# Mutating a minibinder against a Rhodococcus FabA-like protein

The target was a FabA-like protein from Rhodococcus, possibly a single domain of it. Its site spanned short helices, neighbouring strands and the loops around them, and the binder was a 78-residue miniprotein that faced it mainly with β-strands.

Target sequence: MSAATPVATAIVIRPDADGAFEGSMVVDPDDPIFAGHYPGFPIYPGVCLAEVAHRVALTALGRPDIRLAEIESSRFLYPIAPGDRLLISGKAIGMRCAVDIHVAHQPQPVRAARVRLSFRSEDE

Starting binder: MSELVKLNLAEIVDGRLVVYSVEVPADEVPRLTPESLRRLFGDGPDVRVRVLSVRAPDGSERRRVHVFDGKFLMELIV

In silico complex, binder last:
Amino acid sequence: MSAATPVATAIVIRPDADGAFEGSMVVDPDDPIFAGHYPGFPIYPGVCLAEVAHRVALTALGRPDIRLAEIESSRFLYPIAPGDRLLISGKAIGMRCAVDIHVAHQPQPVRAARVRLSFRSEDE
Amino acid sequence: MSELVKLNLAEIVDGRLVVYSVEVPADEVPRLTPESLRRLFGDGPDVRVRVLSVRAPDGSERRRVHVFDGKFLMELIV
């Protein structure tokens, strides 16, 4: 497959207070990305987590006509496997959004990624 | 002769995140140093490289390499 397919899994986000949000998604074990990443060692790519964060941030900011300006930081701290349930949380303030992603493991969720994004208005 | 290794990339293009993959020969992977990666992705002062250890199912230790510069993100496991 020469072109990557965008993350198609439904990402459920519930707003909270002061720009905070919580949400979840399940990593589709049949996602074609795993065939090439990596045979015998399936790991959900960090670049896909960046896209998850981007989509979550767009929903959380809720503004029309904004453009992604920068990936201010990204850290991928724990490997995510097919079928893992991701717990997503973060905060959107102004044109910036911080997204935290944990894997729902026992006995406690494990932090798997942190991504900070900034946006600008399409008018700029 | 060389096996191909998939590199996963994300890049900001026209305000949108574009996610794609490229394949490189496996024998080029040891040449992926912070300096060589800066040449591929530009000479900006914000290029950062992080390496984390990951245990593969066969018990071997692999390295997850993560490179970004604010507009670009690349990841591979070696």

All structures and outcomes here were computed, and none was measured in an assay. Each round was built on the best design so far and compared with it. Residues belong to the binder unless marked as the target's.

## Round 1: R62->E/L73->V/L76->F

This combination was predicted to weaken binding severely and was dropped. R62 had rested against target F41, L73 had covered target V47 and F76, and L76 had only grazed target Y38. The variant could not be placed reliably, so neither its contacts nor the mutation responsible could be identified.

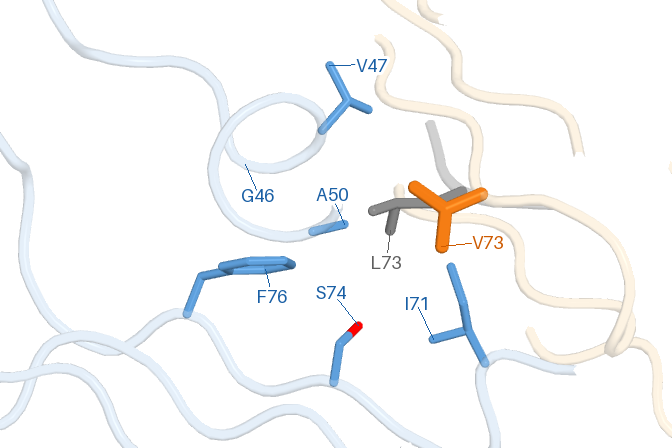
L73->V near target V47 and F76, with the old side chain gray, the new one orange and target residues blue. Each close-up shows one of several predicted models, with close polar atoms joined by dashes; only those that persist from model to model count as bonds in the text.

## Round 2: V19->T

Predicted binding was essentially unchanged by V19->T, and valine stayed. It had sat against target A4 and V47, whereas the similarly sized but more polar threonine only brushed these and target E51. That packing apparently contributed little.

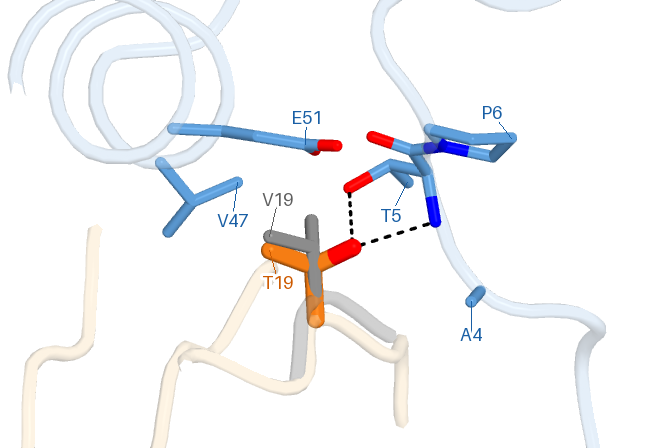
V19->T near target A4, V47 and E51.

## Round 3: G15->V/R62->L/L73->M

These mutations were predicted to weaken binding sharply and were discarded. Loop residue G15 had formed a backbone hydrogen bond with target L68, while R62 and L73 had supplied packing. Valine can strain a turn that suits glycine, but with no dependable model of the complex, the cause stayed open.

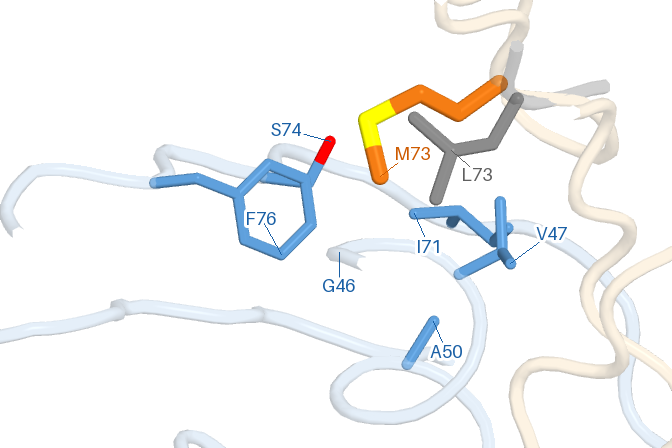
L73->M, laid onto the earlier design's pose, near target V47 and F76.

## Round 4: G70->R

G70->R was predicted to strengthen binding and gave a new best design so far. The arginine kept this loop's backbone hydrogen bond to target I71, lay along target E70 and formed a salt bridge with it. Adding a complementary charge without disturbing the backbone pairing probably explained the gain.

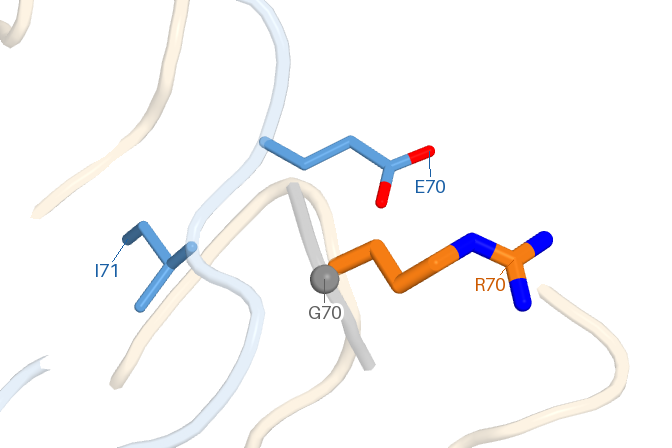
G70->R beside target E70 and I71.

## Round 5: N8->Y/A26->R/D69->N

Together these were predicted to strengthen binding, and all were carried forward. In the first strand, N8 had hydrogen-bonded to target H37 and touched target P45 and V47. Tyrosine contacted all of them, reached target I33 and C48, and hydrogen-bonded to the backbone of target I33. A ring with a polar tip plausibly suited this largely nonpolar recess. R26 and N69 made only glancing contacts, though no mutation was tested alone.

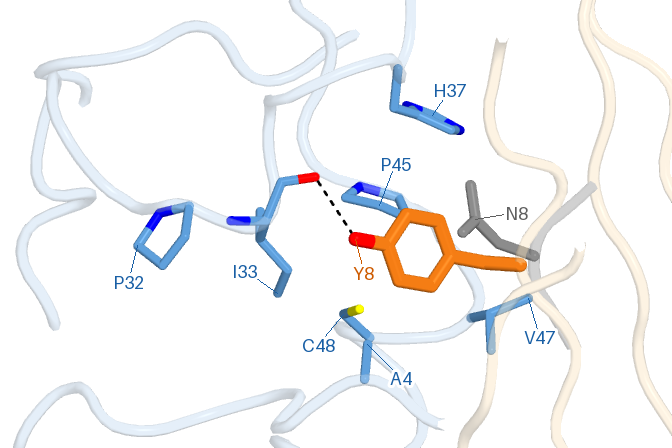
N8->Y among target I33, H37, P45, V47 and C48.

## Round 6: V22->F/N69->Y/L76->V

This set was predicted to weaken binding and was not kept. F22 lost valine's contact with target M1, Y69 made no lasting contact, and V76 skimmed target Y38 much as leucine had. The new aromatic rings found nothing on the target to cover, although these peripheral changes did not clearly explain the loss.

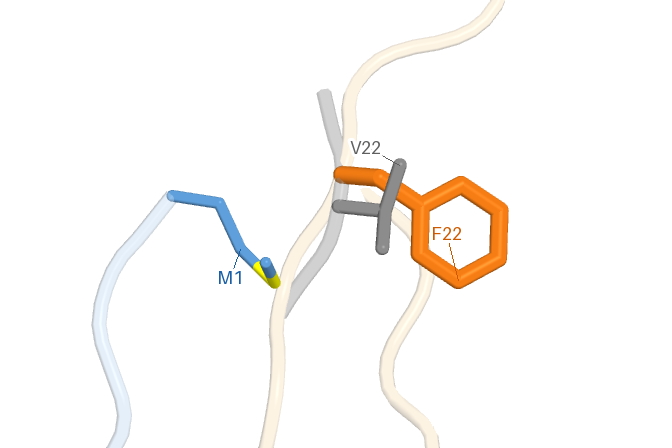
V22->F near target M1.

## Round 7: Y20->L

Y20->L made no appreciable difference to predicted binding, so tyrosine remained. Leucine preserved the contact with target M1 and added target A3. The target's N-terminus seemed not to need an aromatic partner.

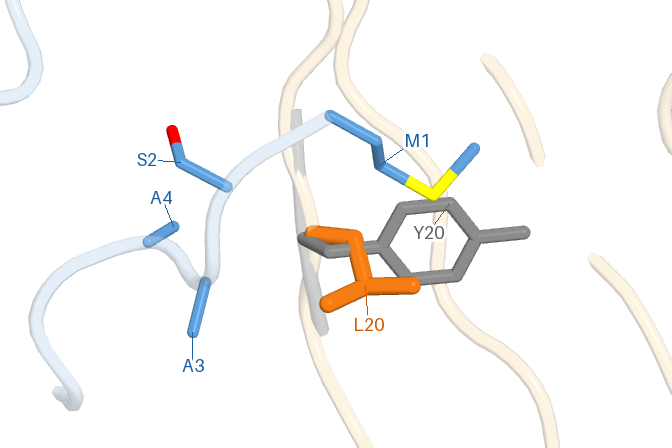
Y20->L beside target M1 and A3.

## Round 8: V19->T

On the updated design, V19->T again left predicted binding about level and was set aside. Valine now leaned on target P6 and E51, while threonine made faint contacts with target A3, A4, V47 and E51. Modest polarity was again tolerated.

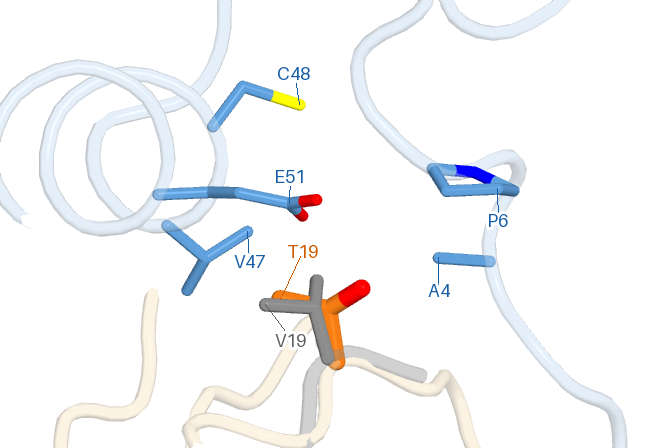
V19->T near target A4, P6, V47 and E51.

## Round 9: P57->Q/R64->W/E75->T

Predicted binding held steady with these mutations, which were not adopted. Q57 loosened proline's contact with target F41. W64 exchanged a hydrogen bond to the backbone of target Y44 for packing against target F76, Y78 and P79. T75 lost glutamate's bond to target H37 but kept the one to the backbone of target G46. Gains and losses may have cancelled.

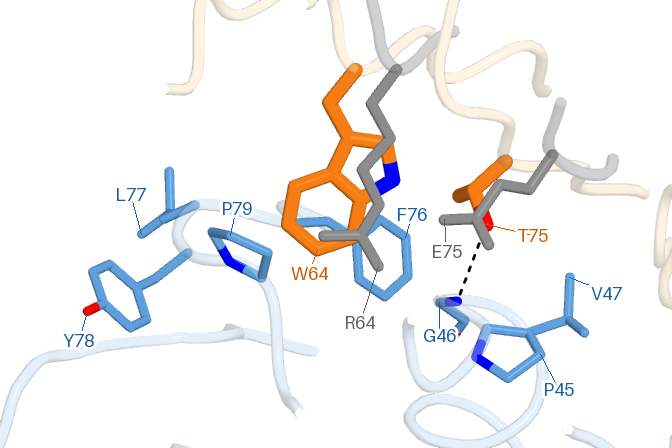
R64->W/E75->T near target G46, F76, Y78 and P79.

## Round 10: L73->F

The model predicted weaker binding for L73->F, and leucine was retained. Phenylalanine still met target V47 and F76 and added target G46, but R64 lost its bond to the backbone of target Y44 and Y8 lost target C48. The larger ring may have fitted poorly enough to shift its neighbours.

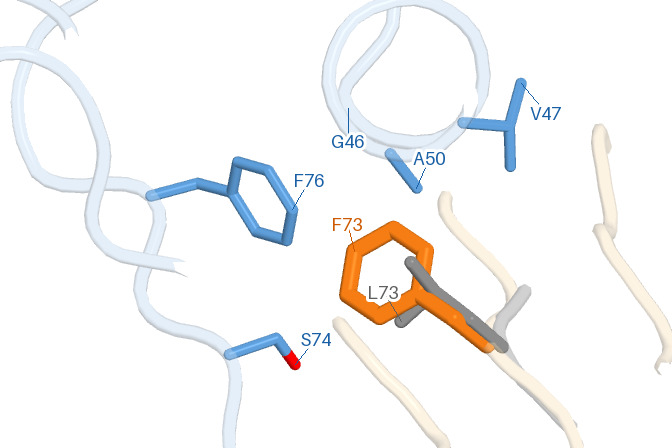
L73->F against target G46, V47 and F76.

## Round 11: E75->F

E75->F was predicted to weaken binding and was rejected. In the fifth strand, glutamate had hydrogen-bonded to target H37 and the backbone of target G46. Phenylalanine lay against target G46 and F76 but could make neither bond. Since threonine had kept the bond to target G46 in a neutral round, that one looked the more important.

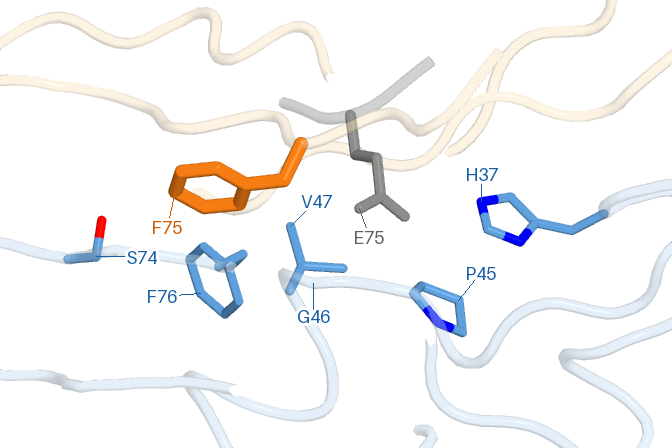
E75->F near target H37, G46 and F76.

## Round 12: A10->S/P57->D/R70->V

A large loss of predicted binding followed these mutations, and none was kept. S10 sat closer to target V47 than alanine had, but D57 left target F41, and V70 lost both the contact with target E70 and the backbone bond to target I71. Round 4 made position 70 a likely contributor, though the other mutations could have shared the blame.

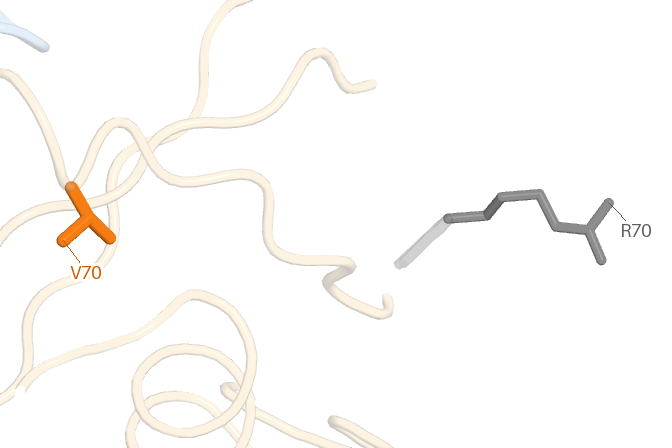
R70->V, with the old binder laid onto the new pose and no target residue near enough to draw.

## Round 13: K6->R/V19->I/I77->L

These conservative mutations were predicted to strengthen binding and became the best design so far. R6 kept the backbone pairing with target G36 but gave up lysine's contacts with target A35. I19 settled against target V47 instead of target P6 and E51. L77 preserved the backbone bond to target Y38 while shifting its packing from target I43 to F41. A better nonpolar fit was plausible, but the credit could not be divided.

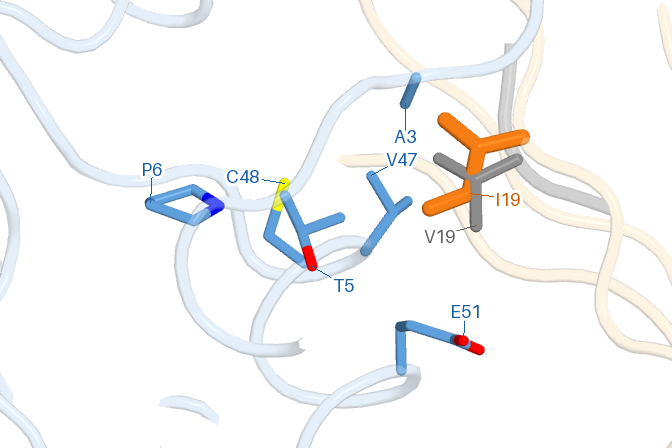
V19->I near target P6, V47 and E51.

## Round 14: E75->Y

E75->Y was predicted to weaken binding greatly, so glutamate stayed. Tyrosine touched target F76 but lost the bond to the backbone of target G46, and R50, L52 and V54 in the third strand also lost contacts. As with phenylalanine, a bulky ring seemed unable to replace that polar anchor.

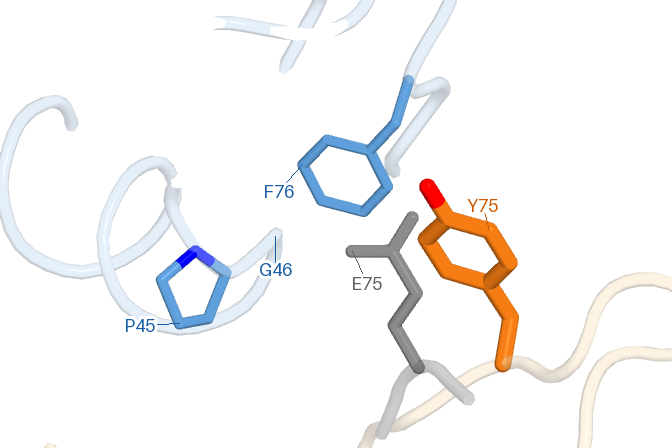
E75->Y near target G46 and F76.

## Round 15: I12->V

Shortening I12 to valine had little effect on predicted binding and was not pursued. Both residues touched target L68, with valine meeting target I71 in place of E70. Either branched side chain appeared adequate.

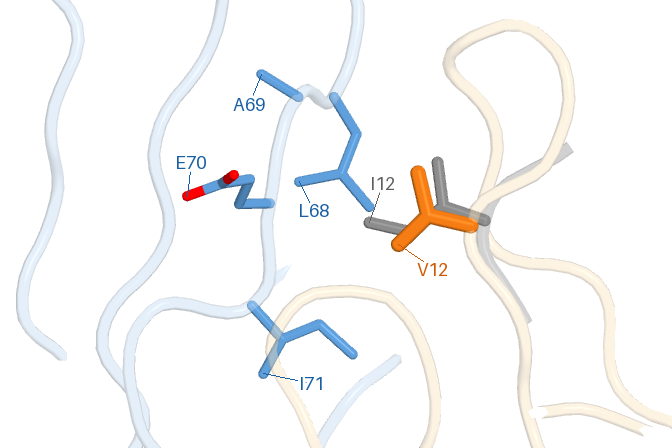
I12->V beside target L68, E70 and I71.

## Round 16: L7->M/L17->F/L77->P

This variant was predicted to bind more weakly and was dropped. M7 lost a marginal contact with target Y38. F17 kept leucine's contacts with target A50, E51 and L68 and added target H54 and I71. P77 lost target F41 and the backbone bond to target Y38. Proline has no amide hydrogen and suits strands poorly, making it a reasonable but unproven suspect.

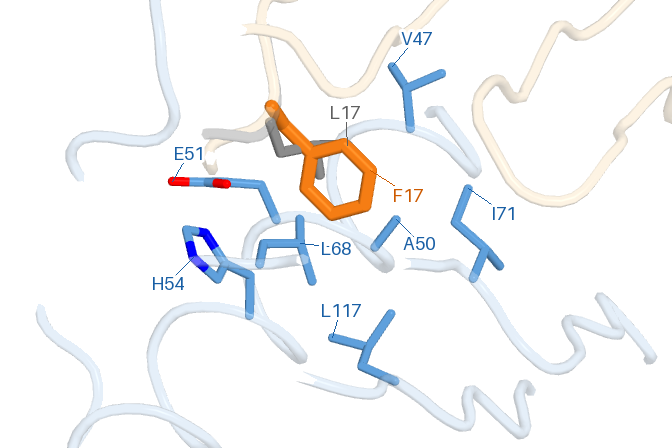
L17->F among target A50, E51, H54, L68 and I71.

## Round 17: L9->M/P57->F/R64->I

These were predicted to weaken binding and were left behind. M9 remained at the fringe of target V47. F57 traded target F41 for target G40 and P42, with a backbone bond to the glycine, and I64 added target Y38 to arginine's contact with target I43. The contacts did not account for the loss.

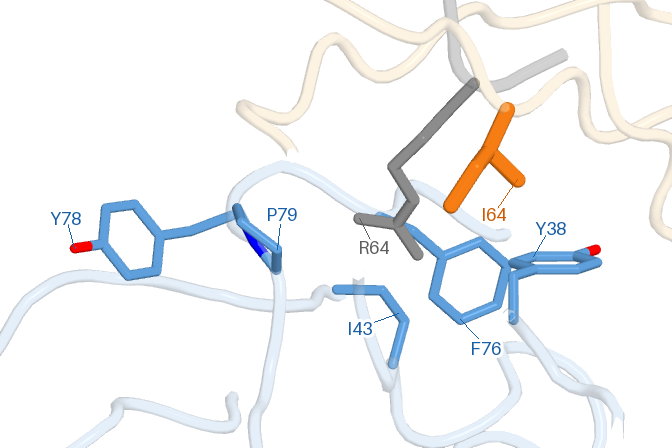
R64->I near target Y38 and I43.

## Round 18: L7->F/I19->T/R64->N

Predicted binding fell with this set, and the best design so far stood. F7 lost leucine's slight contact with target Y38. T19 swapped packing against target V47 for a hydrogen bond to target E51, and N64 moved from target I43 to hydrogen-bond with target Y38. Meanwhile R6 lost its backbone pairing with target G36, and E3 and V5 left target P39. The new bonds may not have repaid those losses, though threonine alone had been neutral in place of V19.

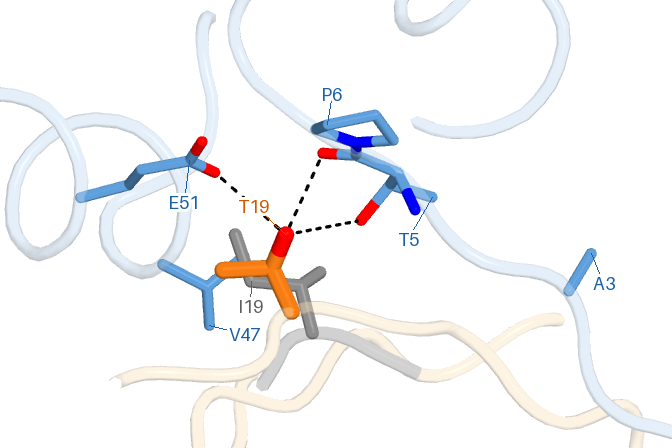
I19->T near target V47 and E51.

## The best design

The design from round 13 was the best overall, carrying K6->R/N8->Y/V19->I/A26->R/D69->N/G70->R/I77->L. Its interface was confidently modelled, and its predicted binding was far stronger than that of the starting binder.

Final binder: MSELVRLYLAEIVDGRLVIYSVEVPRDEVPRLTPESLRRLFGDGPDVRVRVLSVRAPDGSERRRVHVFNRKFLMELLV

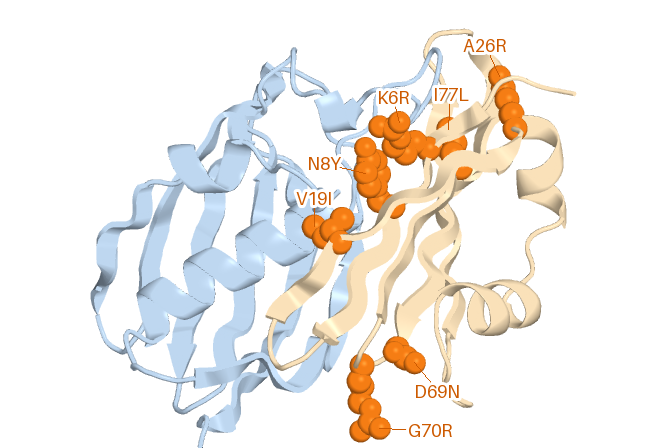
The final complex, with the target pale blue, the binder pale orange and side chains that differ from the start as orange spheres.

## What this target wants

The predictions favored a binder held by backbone hydrogen bonds: position 6 to target G36, 15 to target L68, 70 to target I71 and 77 to target Y38. Arginine at 70, opposite target E70, was the only gain traced to a single mutation. Position 75 favored a polar side chain able to bond to the backbone of target G46.

Around target V47, the preferred design placed tyrosine at 8, isoleucine at 19 and leucine at 73, while P57 and L77 met target F41. The choices at 8, 19 and 77 were supported only in combination. Positions 12, 19 and 20 tolerated modest changes.

The predictions argued against phenylalanine at 73 and aromatic rings at 75 and, less certainly, against valine at 70, proline at 77 or replacing P57 with aspartate or phenylalanine. Extra contacts alone did not ensure stronger predicted binding.